# Mutating an antibody against a GIY-YIG domain protein

The target was a GIY-YIG domain-containing protein from Nitrosopumilales.

Target sequence: MPNNEWSEWFDFNQELLSKIPQVPGVYMMHKNMKILFIGCSENIKKSIDEDKSKECISKASRFRYKEDEYYEKSKNELIENYKKRHEGNFPECMK

Starting antibody Fv, numbered sequentially along each chain: VH: QVQLQQPGTDLVKPGASVKLSCKASGYTSTNLYLHWVKQRPGQGLEWIGNILPRSGRTNQNEKFKNKATLTVDKSSSTAYMHLSSLTSEDSAVYYCAITEEKVLYWGQGTTLTVSS VL: DIVMTQSQKFMSTSVGDRVSVTCKASQNIGKSVAWYQQKPGQSPKALIYSASSRASGVPDRFTGSGSGTDFTLTISDVQSEDLTEYFCEQNYERPQTFGGGTKLEIK

Structure prediction before any mutation:
């Protein structure tokens, strides 16, 4: 099955966090449908666990992820797409 | 640490096909991409493609899409690369490698000689 | 495809010297660079990942630096066993590509 599809948007609860695969990829966090943070790493389970408690990112209510071997490029594309729709601004937690 | 076992040499005739193997020994996560790389004498390294064992999904260099086919047998922890329509340009050392933390850990390579 | 250029195919150095091997990417690739050492008749050995992180077991005299388009592998206090070939790899996008290699020779 394709591993390059986005997951559903999940709430930050322990059951859903435990299901995050330990794979390379990209992830996003939002609050009220506003993307606050776009991240990537070699192990998205670890990175989401670490990032969810950071001061700004902790405001987010939901997250989603996508496995992606070329995640640095994918993150850059996601950021550029965000900036195109938001007058050149980065997501709130990425300043 | 994972060790990758490849046959040391293979000799084949032009026009034939060959199936190169790469067996992982020790622990191997099915979430680690397995890559194939070509090296000709005096030339650089060329990435052929990779395969993710848990899904069988491949990423392939377009240069090799009509030359190489990548598969994996999870039950035997063995990856395969099938090379078709062999010519002298296919004579090379072929490495398999596993990505861990965005760096490749290489097998010892198979020296393929295509000779009439 | 992203081209990785190692402009020096050969570099002369002496044991005890400090030498820098360079690699230039044809576009910005962040830190998505690895470095390898290859001795004659052997498979490549991982040295550096993510531009600056040493792989396990690699001596401290090997350091990596750079981001964007310009990357450097620096060997301080060169040893005789270091007089071999080095190449960079980008893993930013498919297809992954390698530099042409730089061979360190005795001066």
């Amino acid at each position: 099955m394709p591993n390059n599809e986005w997951s559903e948007w999940f709430d930050f609860n322990q059951e859903l966090l435990s299901k995050i695969p330990q794979v390379p990829g990209v992830y996003m966090m939002h609050k009220n449908m506003k993307i606050l943070f776009i991240g990537c790493s070699e192990n998205i389970k670890k990175s989401i666990d670490e990032d969810k408690s950071k001061e700004c990112i902790s405001k987010a209510s939901r997250f989603r992820y996508k496995e992606d071997e070329y995640y640095e490029k994918s993150k850059n594309e996601l950021i550029e797409n965000y900036k195109k729709r938001h007058e050149g601004n980065f997501p709130e937690c990425m300043k | 640490q994972v060790q990758l076992q490849q046959p040391g040499t293979d000799l084949v005739k032009p026009g034939a096909s060959v199936k190169l193997s790469c067996k992982a020994s020790g622990y191997t996560s099915t979430n680690l991409y397995l890559h194939w790389v070509k090296q000709r004498p005096g030339q650089g390294l060329e990435w052929i493609g990779n395969i993710l064992p848990r899904s069988g999904r491949t990423n392939q260099n377009e240069k090799f899409k009509n030359k190489a086919t990548l598969t994996v047998d999870k039950s035997s922890s063995t990856a395969y690369m099938h090379l078709s329509s062999l010519t002298s340009e296919d004579s090379a050392v072929y490495y398999c490698a596993i990505t861990e933390e965005k760096v490749l850990y290489w097998g010892q390579g198979t020296t393929l000689t295509v000779s009439s | 495809d992203i081209v990785m250029t190692q402009s020096q195919k050969f570099m002369s150095t002496s044991v005890g010297d400090r030498v820098s091997v360079t690699c230039k990417a044809s576009q910005n690739i962040g830190k998505s660079v690895a470095w390898y050492q290859q001795k004659p008749g052997q498979s490549p050995k991982a040295l550096i990942y993510s531009a600056s992180s040493r792989a396990s077991g690699v001596p401290d005299r090997f350091t990596g630096s750079g981001s964007g388009t310009d990357f450097t592998l620096t060997i301080s206090d060169v040893q005789s066993e270091d007089l071999t070939e080095y190449f960079c790899e980008q893993n930013y996008e498919r297809p992954q590509t390698f530099g042409g290699g730089t061979k360190l020779e005795i001066k």

Every structure and effect described here was computed, not measured.

## 1. VL Y92L and VL E93Y

The first mutant changed two neighbors in CDR-L3. VL Y92 packed against E72 and K73 on a target helix and hydrogen-bonded to its N76, while VL E93 formed a salt bridge with K73.

The predicted effect was much weaker binding than that of the parent, the best design so far. No reliable pose emerged. Leucine cannot supply tyrosine's hydrogen bond, and tyrosine lacks glutamate's charge, so either loss could have been responsible.

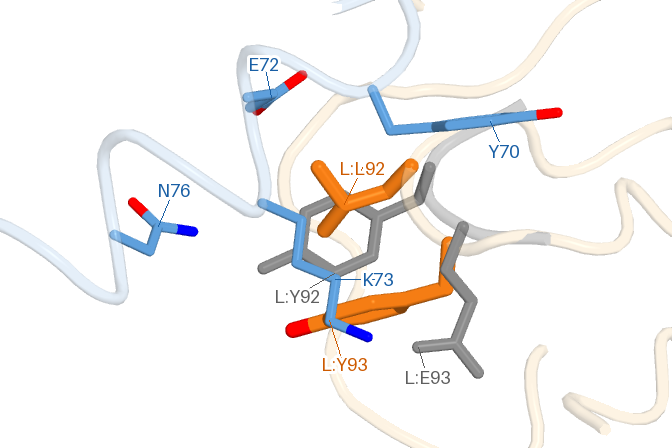
VL Y92L and E93Y overlaid on the parent's pose near target Y70, E72, K73 and N76, with old side chains gray, new ones orange and target residues blue. The close-ups each come from a single predicted structure, whose polar contacts are dashed; a bond that most other predictions lack is treated as absent in the text.

## 2. VH N50L and VH T99V

VH N50, in CDR-H2, hydrogen-bonded to E69 in a target loop. VH T99, in CDR-H3, only grazed target E42 and E69.

With both mutations, the complex was expected to form far less readily, and it could not be placed with confidence. Both swaps put hydrocarbon where a polar group had been, which may have left the target's carboxylates poorly partnered.

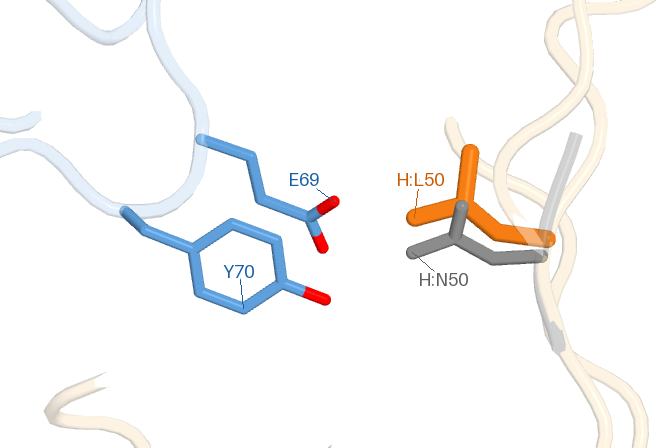
VH N50L overlaid on the parent's pose, with target E69 and Y70.

## 3. VH N31R and VL E93V

VH N31, in CDR-H1, rested against target V23, and VL E93 paired with target K73.

This mutant was predicted to bind much less tightly than the parent, and its position on the target was uncertain. Valine cannot make a salt bridge, though a long, charged arginine beside the target's valine may also have been a poor fit.

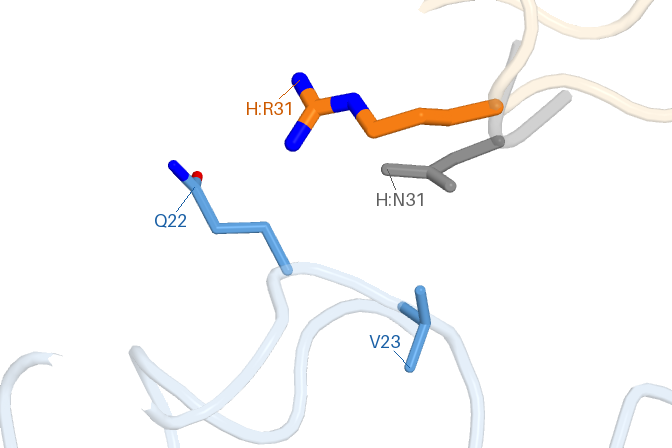
VH N31R overlaid on the parent's pose, with target Q22 and V23.

## 4. VH S55G and VL G30R

VH S55, in CDR-H2, hydrogen-bonded to target N3. VL G30, in CDR-L1, made only glancing contact with target E72.

In the prediction, the pair seemed to hurt binding badly, leaving no convincing pose. Arginine near a glutamate looks attractive, but glycine allows tight spacing and backbone shapes that other residues resist. The lost serine hydroxyl was another possible cause.

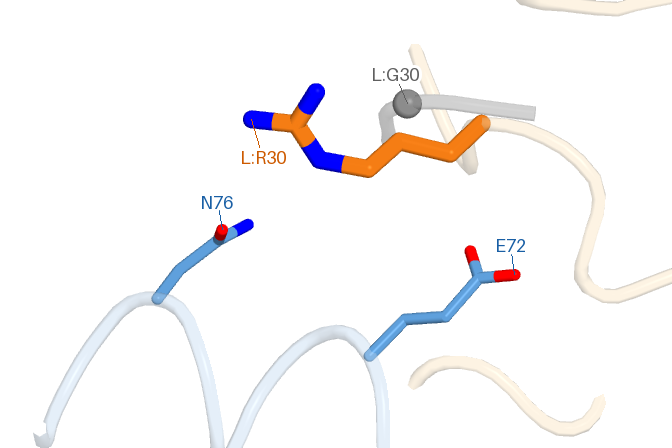
VL G30R with target E72 and N76.

## 5. VL S32M and VL Y92S

Both positions faced the target helix. VL S32, in CDR-L1, hydrogen-bonded to E72, and VL Y92 touched E72, K73 and N76.

The computed verdict was strongly detrimental, with no dependable model of the complex. Methionine offers E72 no hydrogen bond donor, and serine is probably too short to cover the surface that tyrosine did.

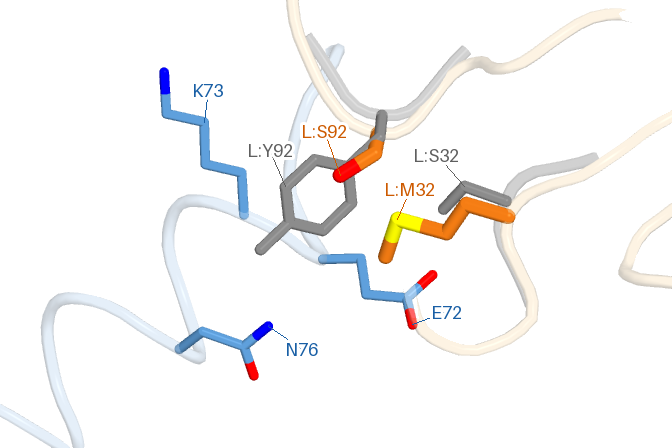
VL Y92S and S32M overlaid on the parent's pose, with target E72, K73 and N76.

## 6. VH R54K and VL R94P

VH R54, in CDR-H2, hydrogen-bonded to target N3. VL R94, in CDR-L3, lay against target Y70.

The change seemed to help predicted binding, and this mutant became the parent. VH K54 found no lasting partner, and VH S55 also lost its bond to N3, but VL P94 still packed against Y70. Elsewhere, VH N50 gained a hydrogen bond to Y70, VH N31 gained one to the backbone of target Q22, and VH Y33 met target P24. Proline may have stiffened CDR-L3 while presenting a flat face to the tyrosine, although the two mutations were not separated.

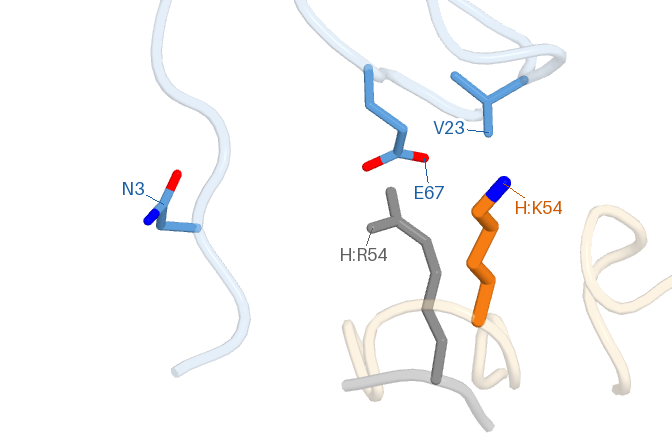
VH R54K with target N3, V23 and E67.

## 7. VH E101Y and VL Y92R

VH E101, in CDR-H3, had a backbone hydrogen bond to target E42. VL Y92 packed against target K73 and bonded to N76.

The likely effect was a large drop in binding, and no trustworthy pose was found. Arginine at VL 92 would bring positive charge close to K73, while a bulky tyrosine might have disturbed CDR-H3.

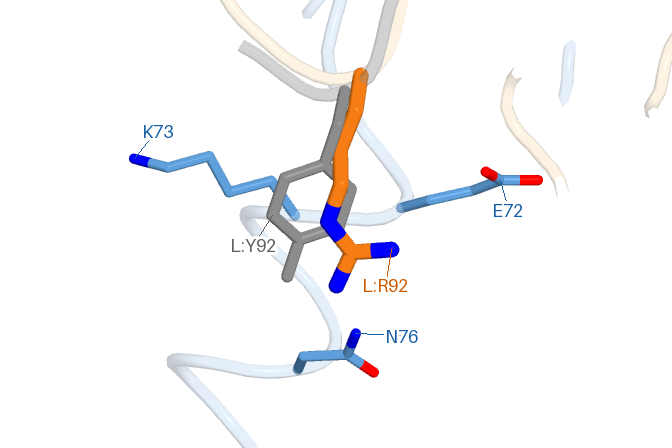
VL Y92R with target E72, K73 and N76.

## 8. VH K54R and VL K31S

This mutant restored arginine at VH 54 and shortened VL K31 in CDR-L1. Neither lysine had a consistent contact with the target.

The complex was predicted to form more readily, and both mutations were carried forward. VH R54 now made a salt bridge with E67 on a target strand. VL S31 and S32 made backbone hydrogen bonds to target E72, and VH N50 regained its bond to target E69, while contacts with Q22 and P24 disappeared. Arginine's broad guanidinium group suits a carboxylate, and the smaller serine may have let CDR-L1 settle against the helix.

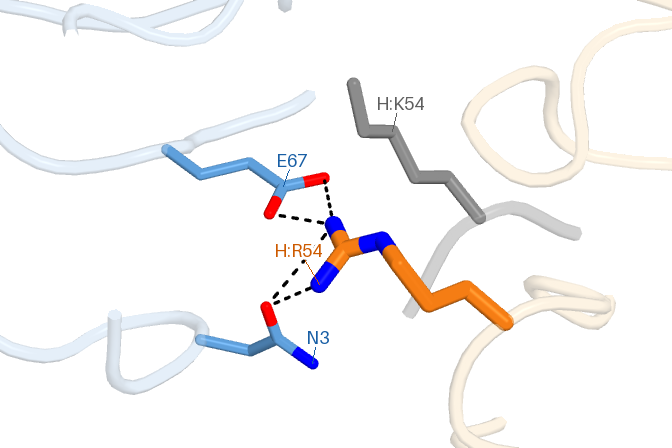
VH K54R with target N3 and E67.

## 9. VH Y33R and VL Y92R

VH Y33, in CDR-H1, packed against target E69, and VL Y92 covered target E72, K73 and N76.

The double arginine mutant was expected to bind far less tightly than the parent, and it had no well-defined pose. Nearby target glutamates were not enough to rescue it, perhaps because these sites needed the shape of a ring more than an opposite charge.

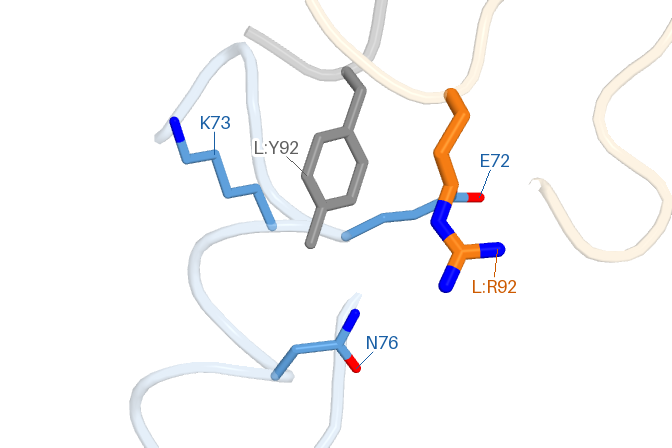
VL Y92R with target E72, K73 and N76.

## 10. VH R57L and VL Y92F

VH R57, in CDR-H2, just brushed target N4. VL Y92 packed against target E72 and K73, and Y92F removed only its hydroxyl, in the position that bonded to N76.

The pair appeared to hurt modelled binding. VH L57 packed against N4 and VL F92 kept K73, but position 92 lost E72 and N76. The VH N50 bond to E69 and the VL S32 backbone bond to E72 also went. The hydroxyl probably mattered, though R57L could have shared the blame.

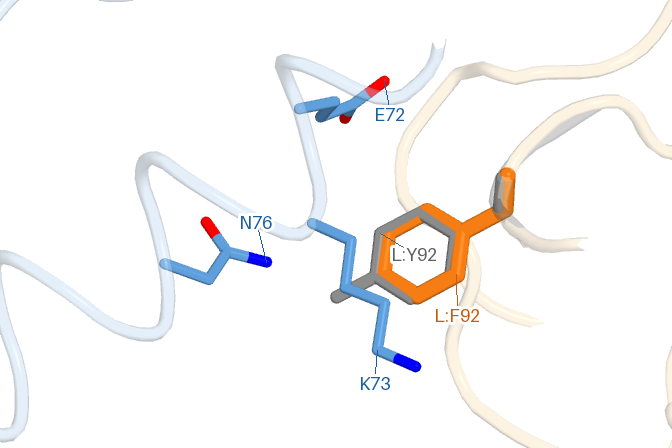
VL Y92F with target E72, K73 and N76.

## 11. VH E101S and VL Y92N

VH E101 scarcely reached target E42, while VL Y92 still lay along the target helix at E72, K73 and N76.

The predicted verdict was heavily unfavorable. VH S101 made a backbone hydrogen bond to E42, but VL N92 only skimmed target Y70 and K73. Both CDR-L1 backbone bonds to E72 vanished, as did the VH N50 bond to E69. Polarity without tyrosine's reach and ring was apparently insufficient.

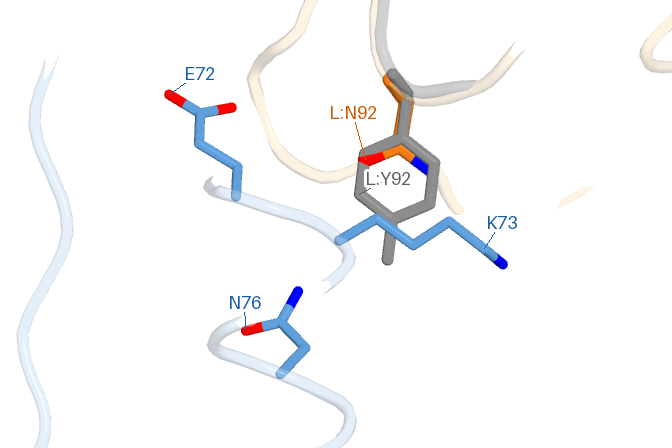
VL Y92N with target E72, K73 and N76.

## 12. VH K102P and VL Y92L

VH K102, in CDR-H3, packed against target Y71 and formed a salt bridge with E72. VL Y92 also touched E72, along with K73 and N76.

The change seemed very damaging to predicted binding, and the pose could not be resolved. Proline removes the charge and constrains the backbone, and leucine has no hydroxyl, so the helix probably lost support from both chains.

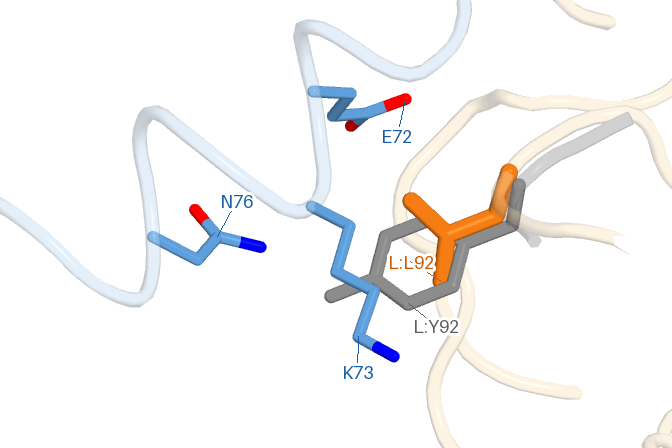
VL Y92L overlaid on the parent's pose, with target E72, K73 and N76.

## 13. VH R54K and VH E101K

VH R54 held the salt bridge to target E67, and VH E101 sat at the fringe of target E42.

The expected effect was weaker binding. VH K54 had no stable contact, VH K101 came no more firmly against E42 despite its reversed charge, and VH N50 lost E69. R54K had been part of an improvement in mutant 6, but there the arginine had no E67 bridge to lose. That difference, or the accompanying mutations, might explain the contrast.

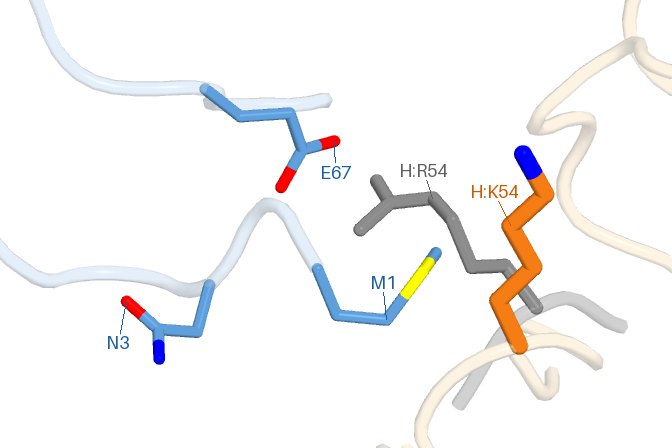
VH R54K with target M1, N3 and E67.

## 14. VH S55N and VL Q96H

VH S55 was by now only loosely touching target N3. VL Q96, in CDR-L3, both packed against and hydrogen-bonded to target Y70.

The complex was expected to form more readily, making this the new parent. VH N55 grazed target M1, and VL H96 kept both interactions with Y70. Histidine's polar ring may fit a tyrosine better than a flexible glutamine does, but the nearly unchanged contacts did not explain the gain.

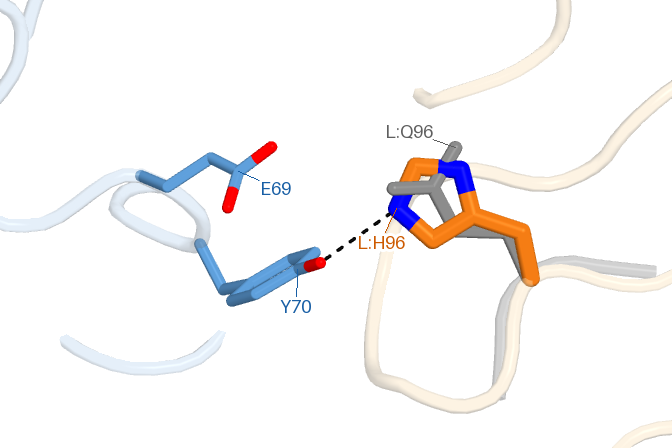
VL Q96H with target E69 and Y70.

## 15. VL G30Y and VL H96E

VL G30 lay at the edge of target E72, and VL H96 held target Y70 through packing and a hydrogen bond.

This mutant was predicted to bind less tightly than the parent. VL Y30 packed against target N76, and VL E96 kept the Y70 interactions but put a negative charge near target E69. VH N50 and N59 both lost their hydrogen bonds to E69. Repulsion plausibly disrupted that site, outweighing new packing elsewhere.

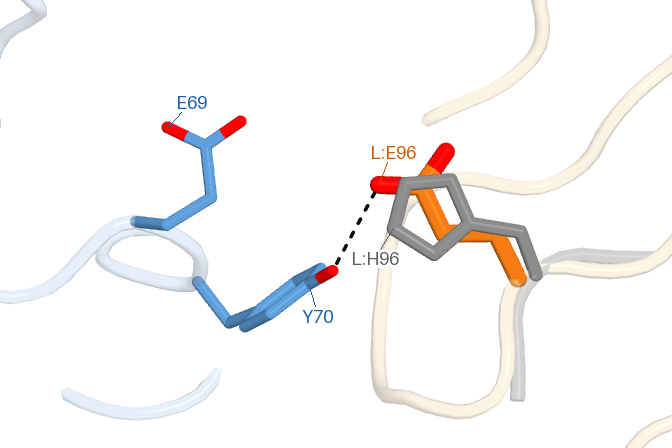
VL H96E with target E69 and Y70.

## 16. VL S31Q and VL S32H

Both CDR-L1 serines made backbone hydrogen bonds to target E72, and VL S32 also bonded to it through its side chain.

The pair looked harmful to predicted binding. VL Q31 had no persistent contact. VL H32 packed against target Y71 and E72 and still hydrogen-bonded to E72, but both backbone bonds were gone, as was the VH N59 bond to E69. Larger side chains may have held the loop away from the helix.

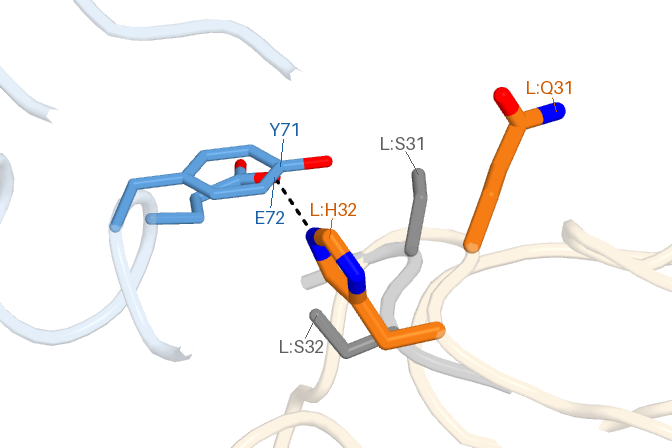
VL S32H and S31Q with target Y71 and E72.

## 17. VL G30L and VL E93P

VL G30 made slight contact with target E72, and VL E93 was salt-bridged to target K73.

The modelled verdict was severely detrimental, with no credible pose. Proline removed the charge and, next to VL P94, may have distorted CDR-L3. Leucine in place of the glycine could also have strained CDR-L1.

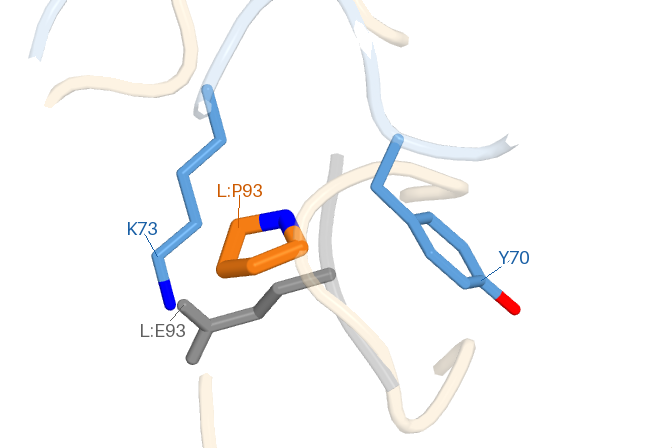
VL E93P overlaid on the parent's pose, with target Y70 and K73.

## 18. VL I29Y and VL H96M

VL I29, in CDR-L1, hardly touched target E72. VL H96 packed against and hydrogen-bonded to target Y70.

The change seemed to hurt predicted binding greatly. Neither new residue kept a steady hold on the target, and VH N50 lost its bond to Y70 too. Methionine lacks the polar group that glutamine, histidine and glutamate all offered Y70, though the larger residue at VL 29 may also have shifted its loop.

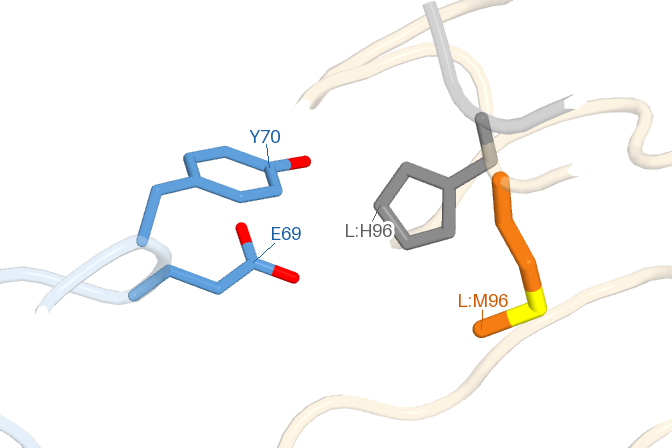
VL H96M with target E69 and Y70.

## What this target wants from a binder

The best design was mutant 14, carrying VH S55N and VL K31S, R94P and Q96H. It was predicted to bind far better than the start, with moderate confidence in the interface.

Final sequence: VH: QVQLQQPGTDLVKPGASVKLSCKASGYTSTNLYLHWVKQRPGQGLEWIGNILPRNGRTNQNEKFKNKATLTVDKSSSTAYMHLSSLTSEDSAVYYCAITEEKVLYWGQGTTLTVSS VL: DIVMTQSQKFMSTSVGDRVSVTCKASQNIGSSVAWYQQKPGQSPKALIYSASSRASGVPDRFTGSGSGTDFTLTISDVQSEDLTEYFCEQNYEPPHTFGGGTKLEIK

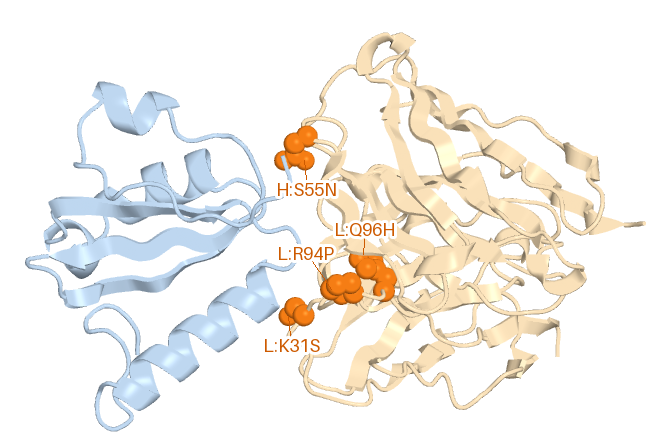
The final complex, with the target pale blue, the binder pale orange and side chains that differ from the start as orange spheres.

Mutations always came in pairs, so preferences at single positions are inferences.

On the target helix, the predictions favored tyrosine at VL 92, covering E72 and K73 and bonding to N76, and glutamate at VL 93 opposite K73. Every mutant replacing either fared worse. Small serines at VL 31 and 32 suited E72, and VH K102 packed against target Y71 and E42.

In the neighboring target loop, Y70 was best served by proline at VL 94 and a polar ring, histidine, at VL 96. Target E69 took hydrogen bonds from VH N50 and N59 and packing from VH Y33. Beyond it, arginine at VH 54 reached target E67 where lysine did not, and VH N31 rested on target V23.

The predictions argued against negative charge near target E69, bulky residues at VL 30 to 32, and trading the central hydrogen-bonding side chains for hydrophobic ones.